# Minibinder design against a Solirubrobacterales discoidin domain-containing protein

Target, a discoidin domain-containing protein from a Solirubrobacterales bacterium (possibly one domain of it): MAPQPSSGGRGGGGDARPAAPAAQAINLAAGAPKTYDPYKRPGAEFGPAGNAADDDPETVWDVTVPADGESLRVGLVVDLGAAYSLDSLKIRTPTPGYDIELYGAEGKSVPDDILDKRWEHLTDPKNVADGRVVDLKGRSDKKLRLVVLWFTQPKDAADPRVALGEVSFRGTK

Starting minibinder, 79 residues: QEERGYRYEATLKKGDVYAREYVNGEPKGHIVFPVEKLDEVIERVRTGEFPESLLAAFKSPEKLLEALERAREELRRRQ

Folding the sequences together gives this model.
Amino acid sequence: MAPQPSSGGRGGGGDARPAAPAAQAINLAAGAPKTYDPYKRPGAEFGPAGNAADDDPETVWDVTVPADGESLRVGLVVDLGAAYSLDSLKIRTPTPGYDIELYGAEGKSVPDDILDKRWEHLTDPKNVADGRVVDLKGRSDKKLRLVVLWFTQPKDAADPRVALGEVSFRGTK
Amino acid sequence: QEERGYRYEATLKKGDVYAREYVNGEPKGHIVFPVEKLDEVIERVRTGEFPESLLAAFKSPEKLLEALERAREELRRRQ
């Protein structure tokens, strides 16, 4: 017999508070992220969307556009695979300095454009640094299945590229 | 249009409409869409066929609508 533990007992009960649900990492399926280009942005070229959710921040989904001073108006939509109360989003990016806004939707059908009423606007514009965590607690009273990372402002007009190495969500069912 | 600390603009920038709310000079509301959708977006704002949470980010949907209508008049003048 291997060395015996002196005791395996554990105390039960006695906490005065009910357990709060703990946010968990949301496992994304291989096809969860998809490019969202509802306005067919002229001159845009996109990398593979799966690179944003392949657990390798060195592979990227990206968009490149002409350096014409126009807005990006593209995004990456992520299907979480089920409806969640969202806790947070973490972003790994080699191209920090652009802005994002987040929208969420309850169903699994991607709304036709960003102004579709099925989207819920979750955040004001956030400037992105590598490793940024965007707090989503309490931003919606709904459980959401789709989240779009929506890009409007590049770092600057001379360098309009956006690249995402990894997006990671936490939430509760 | 210019309540204390709040300002609404919709501007035409080569192929796009930018609609913004400024609070004390800082942009808070931000909508960007192609100019070809301007008539449609005006109607969506007018009828409430628009994300409600985005309208709540703009203090006044009526002032947003006024700004969009001015942008439409400007677009017509350029044509």

The target site combines strand residues, including Arg73, Glu101, Trp150, Thr152 and Gln153, with loops carrying Tyr39, Gly69 to Ser71, and Asp113 to Pro125. The binder faces it with strands, helices and connecting loops. All structures and binding effects here come from computation, not experiment. Each variant is compared with the parent sequence, meaning the best design up to that point.

1. Changing binder arginine 44 to histidine lowers predicted affinity. In the parent, Arg44 extends from the first helix to form a salt bridge with target Asp113. Histidine is shorter and usually neutral, so it probably cannot replace that pairing. The variant cannot be placed reliably on the target, and Arg44 stays.

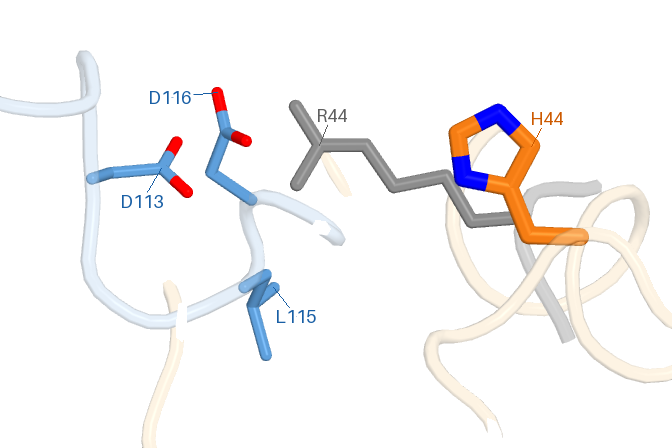
Arginine 44 to histidine near target Asp113, Leu115 and Asp116, with the old side chain gray, the new one orange and target residues blue. Here and below, any dashes link polar atoms that lie close in one sampled model; a bond that most other predictions lack is treated as absent in the text.

2. Arginine 44 to asparagine, phenylalanine 50 to tryptophan and proline 51 to arginine together give a poorer predicted binder. The substitutions remove the charge facing target Asp113 and alter a loop where Phe50 rests on target Leu115 and Pro51 on target Leu115, Asp116 and Lys117. Any of them could be responsible, and the binding geometry is uncertain. The parent is kept.

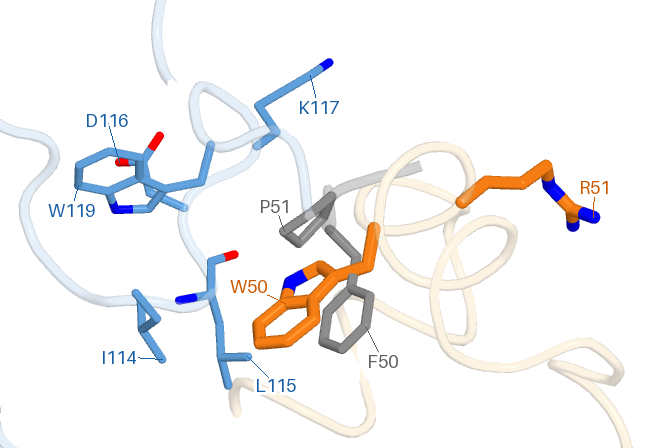
Proline 51 to arginine and phenylalanine 50 to tryptophan, superimposed on the parent's pose, beside target Ile114 to Lys117 and Trp119.

3. With histidine 30 to tyrosine, phenylalanine 33 to leucine and proline 51 to tyrosine, predicted affinity is lower. On the binder's third strand, His30 only grazes target Glu101, while Phe33 lies against target Leu115, as Pro51 does. Disturbed packing around that leucine is plausible, but no dependable model of the complex emerges. None is adopted.

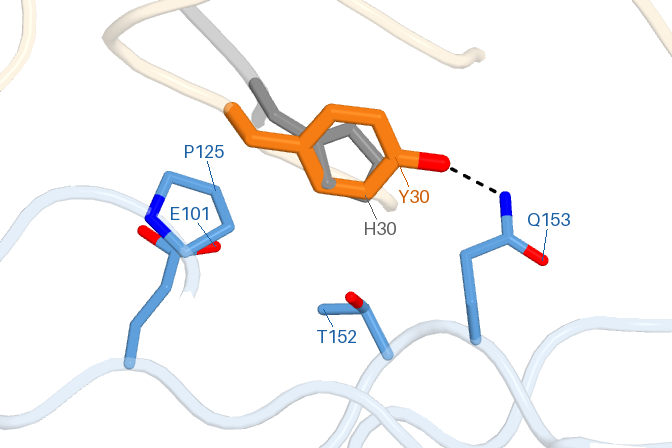
Histidine 30 to tyrosine, with target Glu101, Pro125, Thr152 and Gln153.

4. Lysine 13 to arginine, tyrosine 18 to lysine and isoleucine 31 to alanine leave predicted affinity about the same. All three strand positions start at the fringe of the interface. Arg13 gains a hydrogen bond to the backbone of target Gly69 and contact with target Glu70, while Lys18 and Ala31 remain marginal. Binder His30 hydrogen-bonds to target Glu101, but binder Glu40 approaches the like-charged target Asp113. These shifts may cancel, and the parent stands.

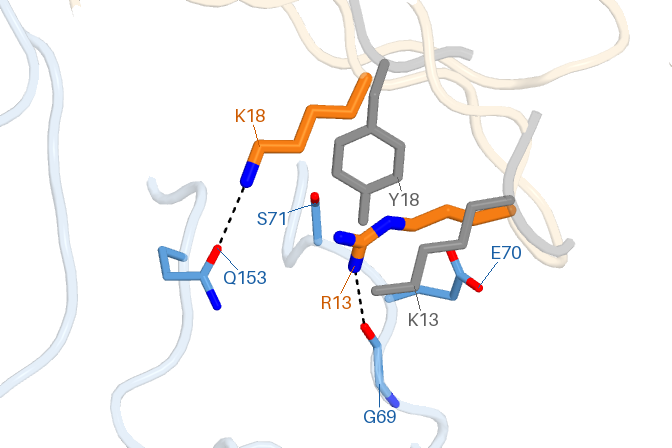
Lysine 13 to arginine and tyrosine 18 to lysine, with target Gly69, Glu70, Ser71 and Gln153.

5. Proline 51 to tyrosine on its own makes a poorer predicted binder. Proline's compact ring fits against target Leu115, Asp116 and Lys117 and stiffens the binder's loop. Tyrosine may disrupt either role, though its placement is unresolved. This substitution could account for the decline in variant 3, without showing that the others there are harmless. Pro51 is retained.

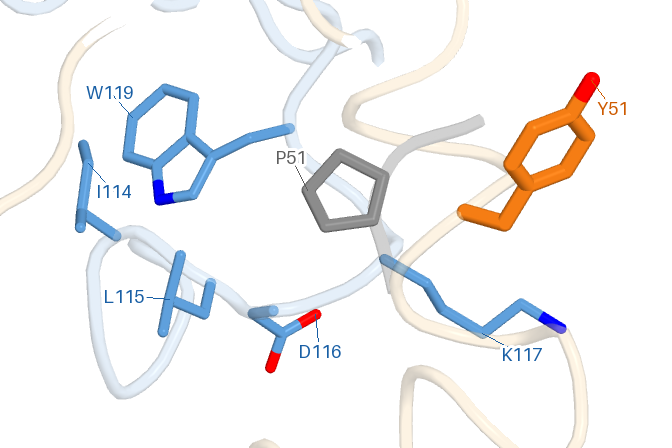
Proline 51 to tyrosine, overlaid on the parent's pose, near target Ile114 to Lys117 and Trp119.

6. Predicted affinity is lower after aspartate 16 to asparagine, arginine 44 to alanine and glutamate 49 to histidine. Each removes a charge used in a salt bridge: binder Asp16 with target Arg73, Arg44 with target Asp113, and Glu49 with target Lys117. The variant finds no convincing position, and the individual costs cannot be separated. It is dropped.

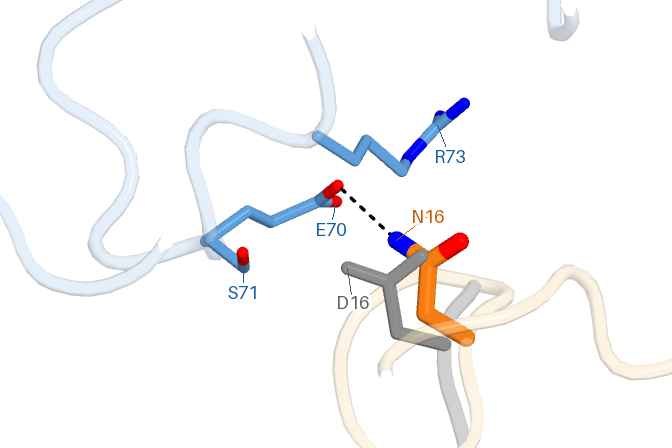
Aspartate 16 to asparagine, with target Glu70, Ser71 and Arg73.

7. Aspartate 16 to asparagine, valine 32 to threonine and lysine 37 to arginine yield a far poorer predicted binder. Asp16, on the second strand, hydrogen-bonds to target Ser71 and pairs with target Arg73. Asparagine would ease repulsion from target Glu70 but forfeit the salt bridge. Thr32 adds polarity near target Thr152, and Arg37 replaces a lysine touching target Tyr39 and Asp113. The lost charge is a suspect, but the arrangement is uncertain, and the parent remains.

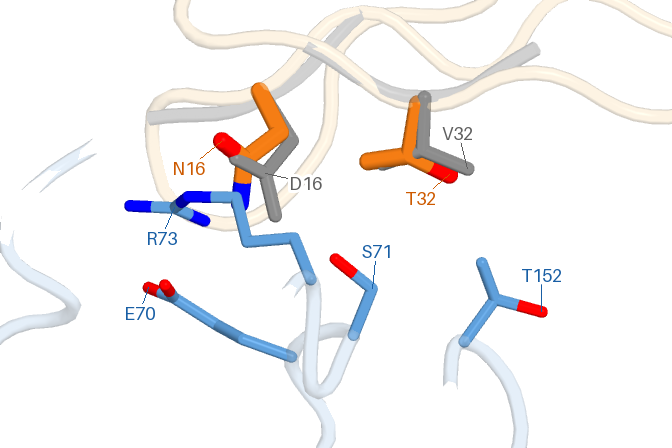
Valine 32 to threonine and aspartate 16 to asparagine, placed on the parent's pose, with target Glu70, Ser71, Arg73 and Thr152.

8. Leucine 54 to valine reduces predicted affinity. Leu54, in the binder's second helix, sits against target His121. Valine has less reach and suits helices less well, either of which might explain the result, although the complex is not modelled with confidence. Leucine stays.

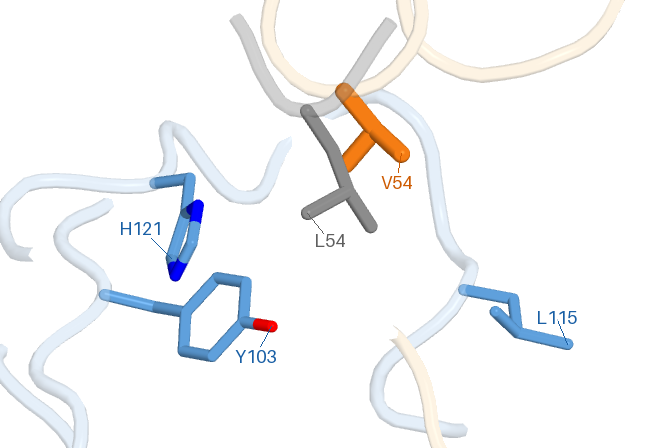
Leucine 54 to valine, with target Tyr103, Leu115 and His121.

9. Tyrosine 18 to arginine raises predicted affinity. From the second strand, Tyr18 only brushes target Ser71 and Gln153, whereas Arg18 hydrogen-bonds to Ser71. A long, flexible donor seems to suit this polar edge. Lysine makes no such bond in variant 4, so positive charge alone may be insufficient. Arg18 enters the parent sequence.

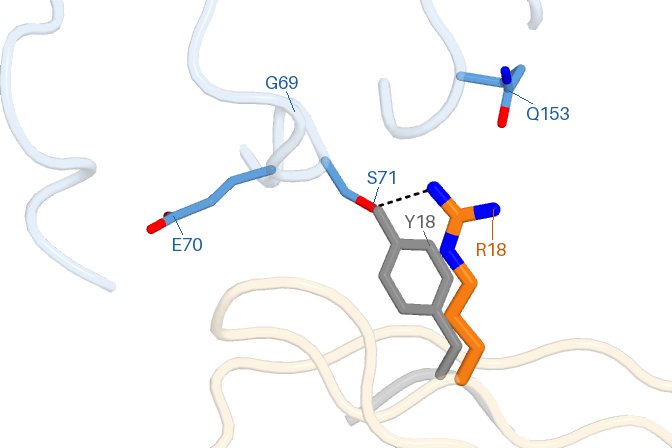
Tyrosine 18 to arginine, with target Gly69, Glu70, Ser71 and Gln153.

10. Combining histidine 30 to phenylalanine, phenylalanine 33 to isoleucine and glutamate 49 to arginine makes predicted affinity much lower. Phe30 offers no side-chain hydrogen bonds near target Glu101 and Thr152, Ile33 removes a ring from target Leu115, and Arg49 puts positive charge where the parent pairs with target Lys117. With no trustworthy geometry, these remain possible causes only. None is carried forward.

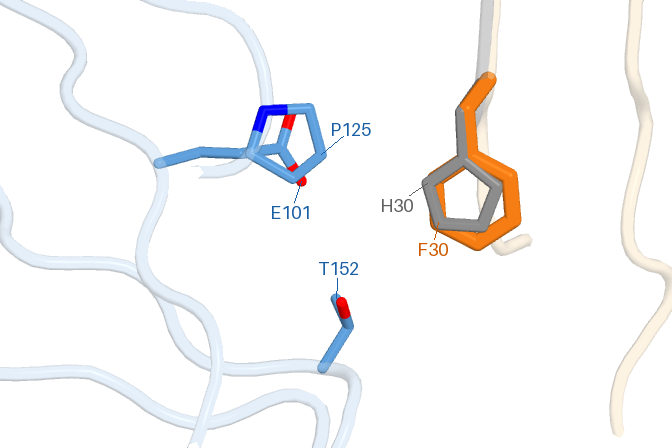
Histidine 30 to phenylalanine, superimposed on the parent's pose, with target Glu101, Pro125 and Thr152.

11. Histidine 30 to glutamate produces a far better predicted binder. Where histidine makes only glancing contacts, Glu30 hydrogen-bonds to target Thr152 and Gln153, lies against Gln153, and bonds through its backbone to target Glu101. This network apparently outweighs the like charge of Glu101. Binder Lys13 also gains hydrogen bonds to target Gly69 and Gln153, and binder Gly15 to target Glu70, while Arg18 loses its bond to target Ser71. The parent now includes Glu30.

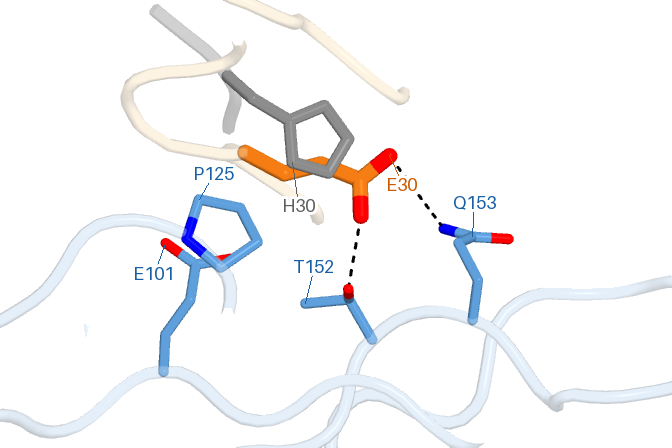
Histidine 30 to glutamate, with target Glu101, Pro125, Thr152 and Gln153.

12. After glycine 29 to alanine, glutamate 49 to aspartate and phenylalanine 50 to isoleucine, predicted affinity is much higher. Local contacts do not explain this: Ala29 merely skims target Pro125, Asp49 gives up the salt bridge to target Lys117, and Ile50 loses close packing on target Leu115. Elsewhere, binder Val32 settles against target Trp150 and binder Asp16 meets target Glu70 without the earlier charge conflict, although Lys13 loses its hydrogen bonds. The binder may sit better overall. All three substitutions are kept, with none individually credited.

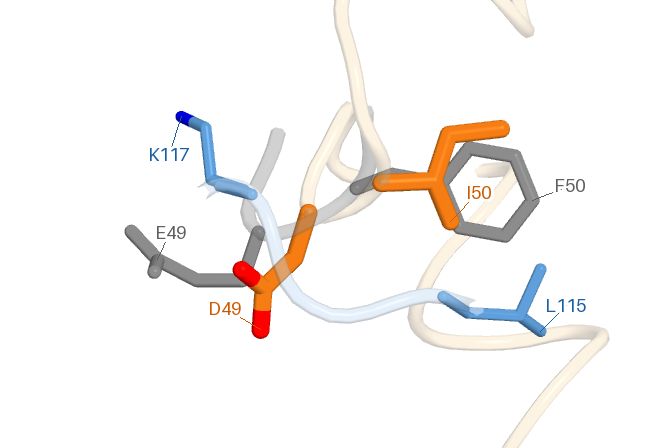
Glutamate 49 to aspartate and phenylalanine 50 to isoleucine, with target Leu115 and Lys117.

13. Lysine 37 to tryptophan has little effect on predicted affinity. In the current parent, this first-helix lysine leans on target Tyr39 with no salt bridge to lose. Tryptophan preserves that contact and also reaches target Asp113, but the extra surface brings no evident benefit. Lys37 remains.

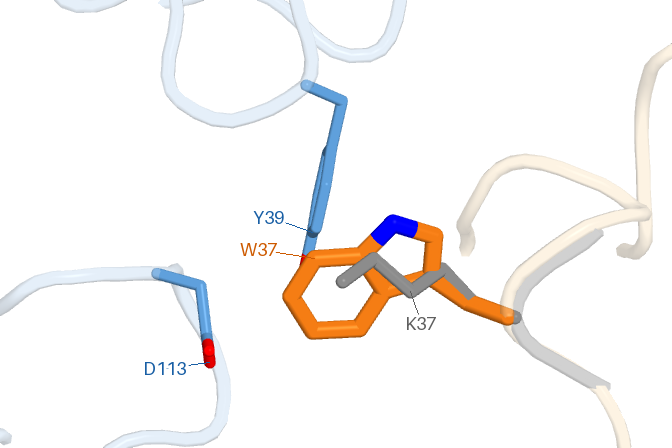
Lysine 37 to tryptophan, with target Tyr39 and Asp113.

14. Phenylalanine 33 to methionine gives a comparable predicted binder. Phe33 now only grazes target Tyr39 and Arg73, and methionine is similarly peripheral, which probably explains the tolerance. The hydrogen bond to target Gln153 passes from binder Glu30 to Arg18, while Glu30 gains packing on target Glu101 and binder Pro27 on target Pro125. The parent is unchanged.

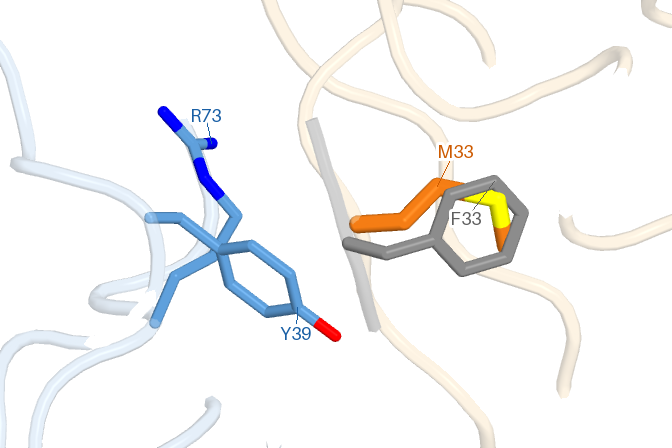
Phenylalanine 33 to methionine, with target Tyr39 and Arg73.

15. Arginine 18 to lysine, glutamate 30 to isoleucine and leucine 54 to serine sharply lower predicted affinity. Lys18 gains a hydrogen bond to target Gln153, but Ile30 trades the bonds to target Thr152 and Gln153 for contact with target Pro125, and Ser54 scarcely reaches target His121. Binder Val32 and Pro51 also lose contact with target Trp150 and Trp119, respectively. Variants 8 and 11 point to positions 54 and 30 as likely contributors. The variant is set aside.

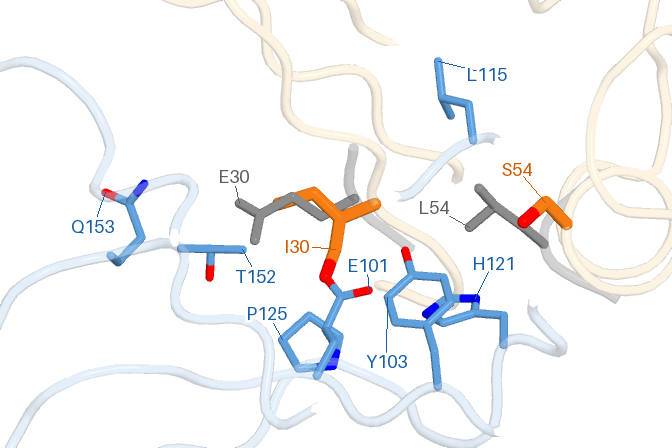
Glutamate 30 to isoleucine and leucine 54 to serine, with target Glu101, Tyr103, Leu115, His121, Thr152 and Gln153.

16. A much poorer predicted binder results from aspartate 16 to tryptophan, arginine 44 to glutamate and aspartate 49 to glutamate. Trp16 still covers target Glu70, Ser71 and Arg73 but loses the hydrogen bonds and salt bridge. Glu44 has no persistent contact, whereas Arg44 engages target Asp113 and Leu115. Binder Glu30 loses its hydrogen bonds too. Glu49 touching target Lys117 and binder Lys37 pairing with target Asp113 evidently do not compensate, so the parent is retained.

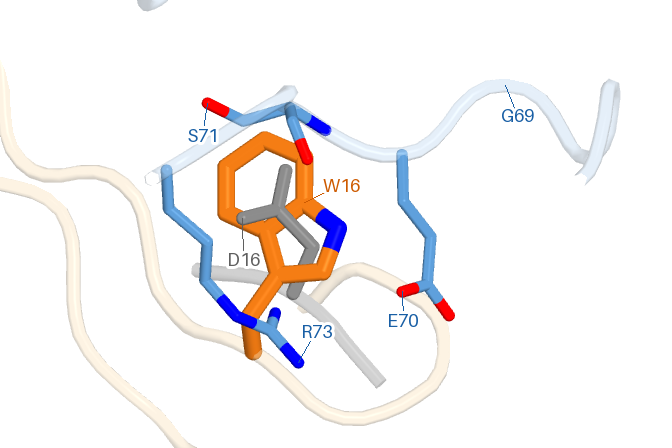
Aspartate 16 to tryptophan, with target Gly69, Glu70, Ser71 and Arg73.

17. With arginine 20 to leucine, arginine 44 to proline and leucine 54 to glutamate, predicted affinity is far lower. Arg20, on the second strand, is peripheral to target Asp99 and Gln153. Pro44 removes the charge facing target Asp113 and may distort the first helix, while Glu54 replaces hydrophobic packing on target His121. The variant has no well-defined placement to distinguish these explanations, and it is not adopted.

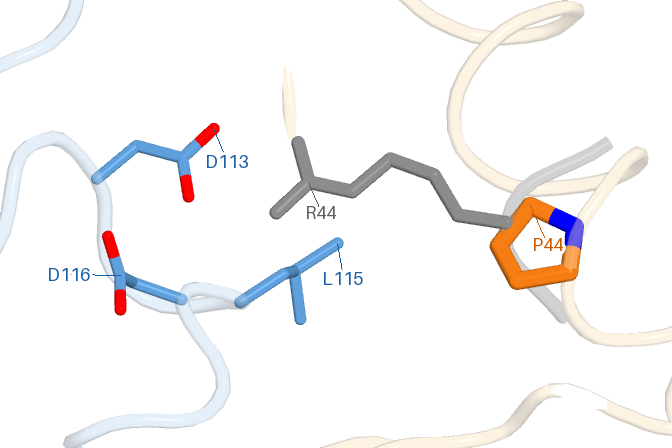
Arginine 44 to proline, overlaid on the parent's pose, with target Asp113, Leu115 and Asp116.

The best design is variant 12, a far better predicted binder than the start, with a confidently modelled interface. It carries Arg18, Ala29, Glu30, Asp49 and Ile50.

Final sequence: QEERGYRYEATLKKGDVRAREYVNGEPKAEIVFPVEKLDEVIERVRTGDIPESLLAAFKSPEKLLEALERAREELRRRQ

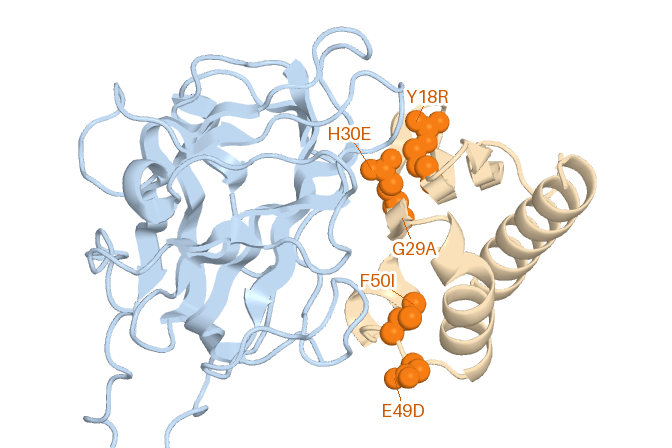
The final complex, with the target pale blue, the binder pale orange and side chains that differ from the start as orange spheres.

The predictions favor well-placed polar groups on the binder: glutamate at 30 for target Thr152 and Gln153, aspartate at 16 for target Ser71 and Arg73, and arginine at 44 for target Asp113 and the Leu115 backbone. Support for Asp16 comes only from contacts and combined substitutions. Arginine is preferred over tyrosine at 18, although its hydrogen bond does not persist.

Favored packing comes from binder Pro51 against the target's Leu115 to Trp119 loop and Leu54 against target His121. The model also places binder Val32 on target Trp150, Pro34 on target Tyr39 and Val41 on target Leu115. Binder positions 33 and 37 tolerate methionine and tryptophan, and the salt bridge from 49 appears dispensable. The predictions argue against removing the charge at 16 or 44, enlarging Pro51, shortening Leu54, or putting a hydrophobic side chain at 30.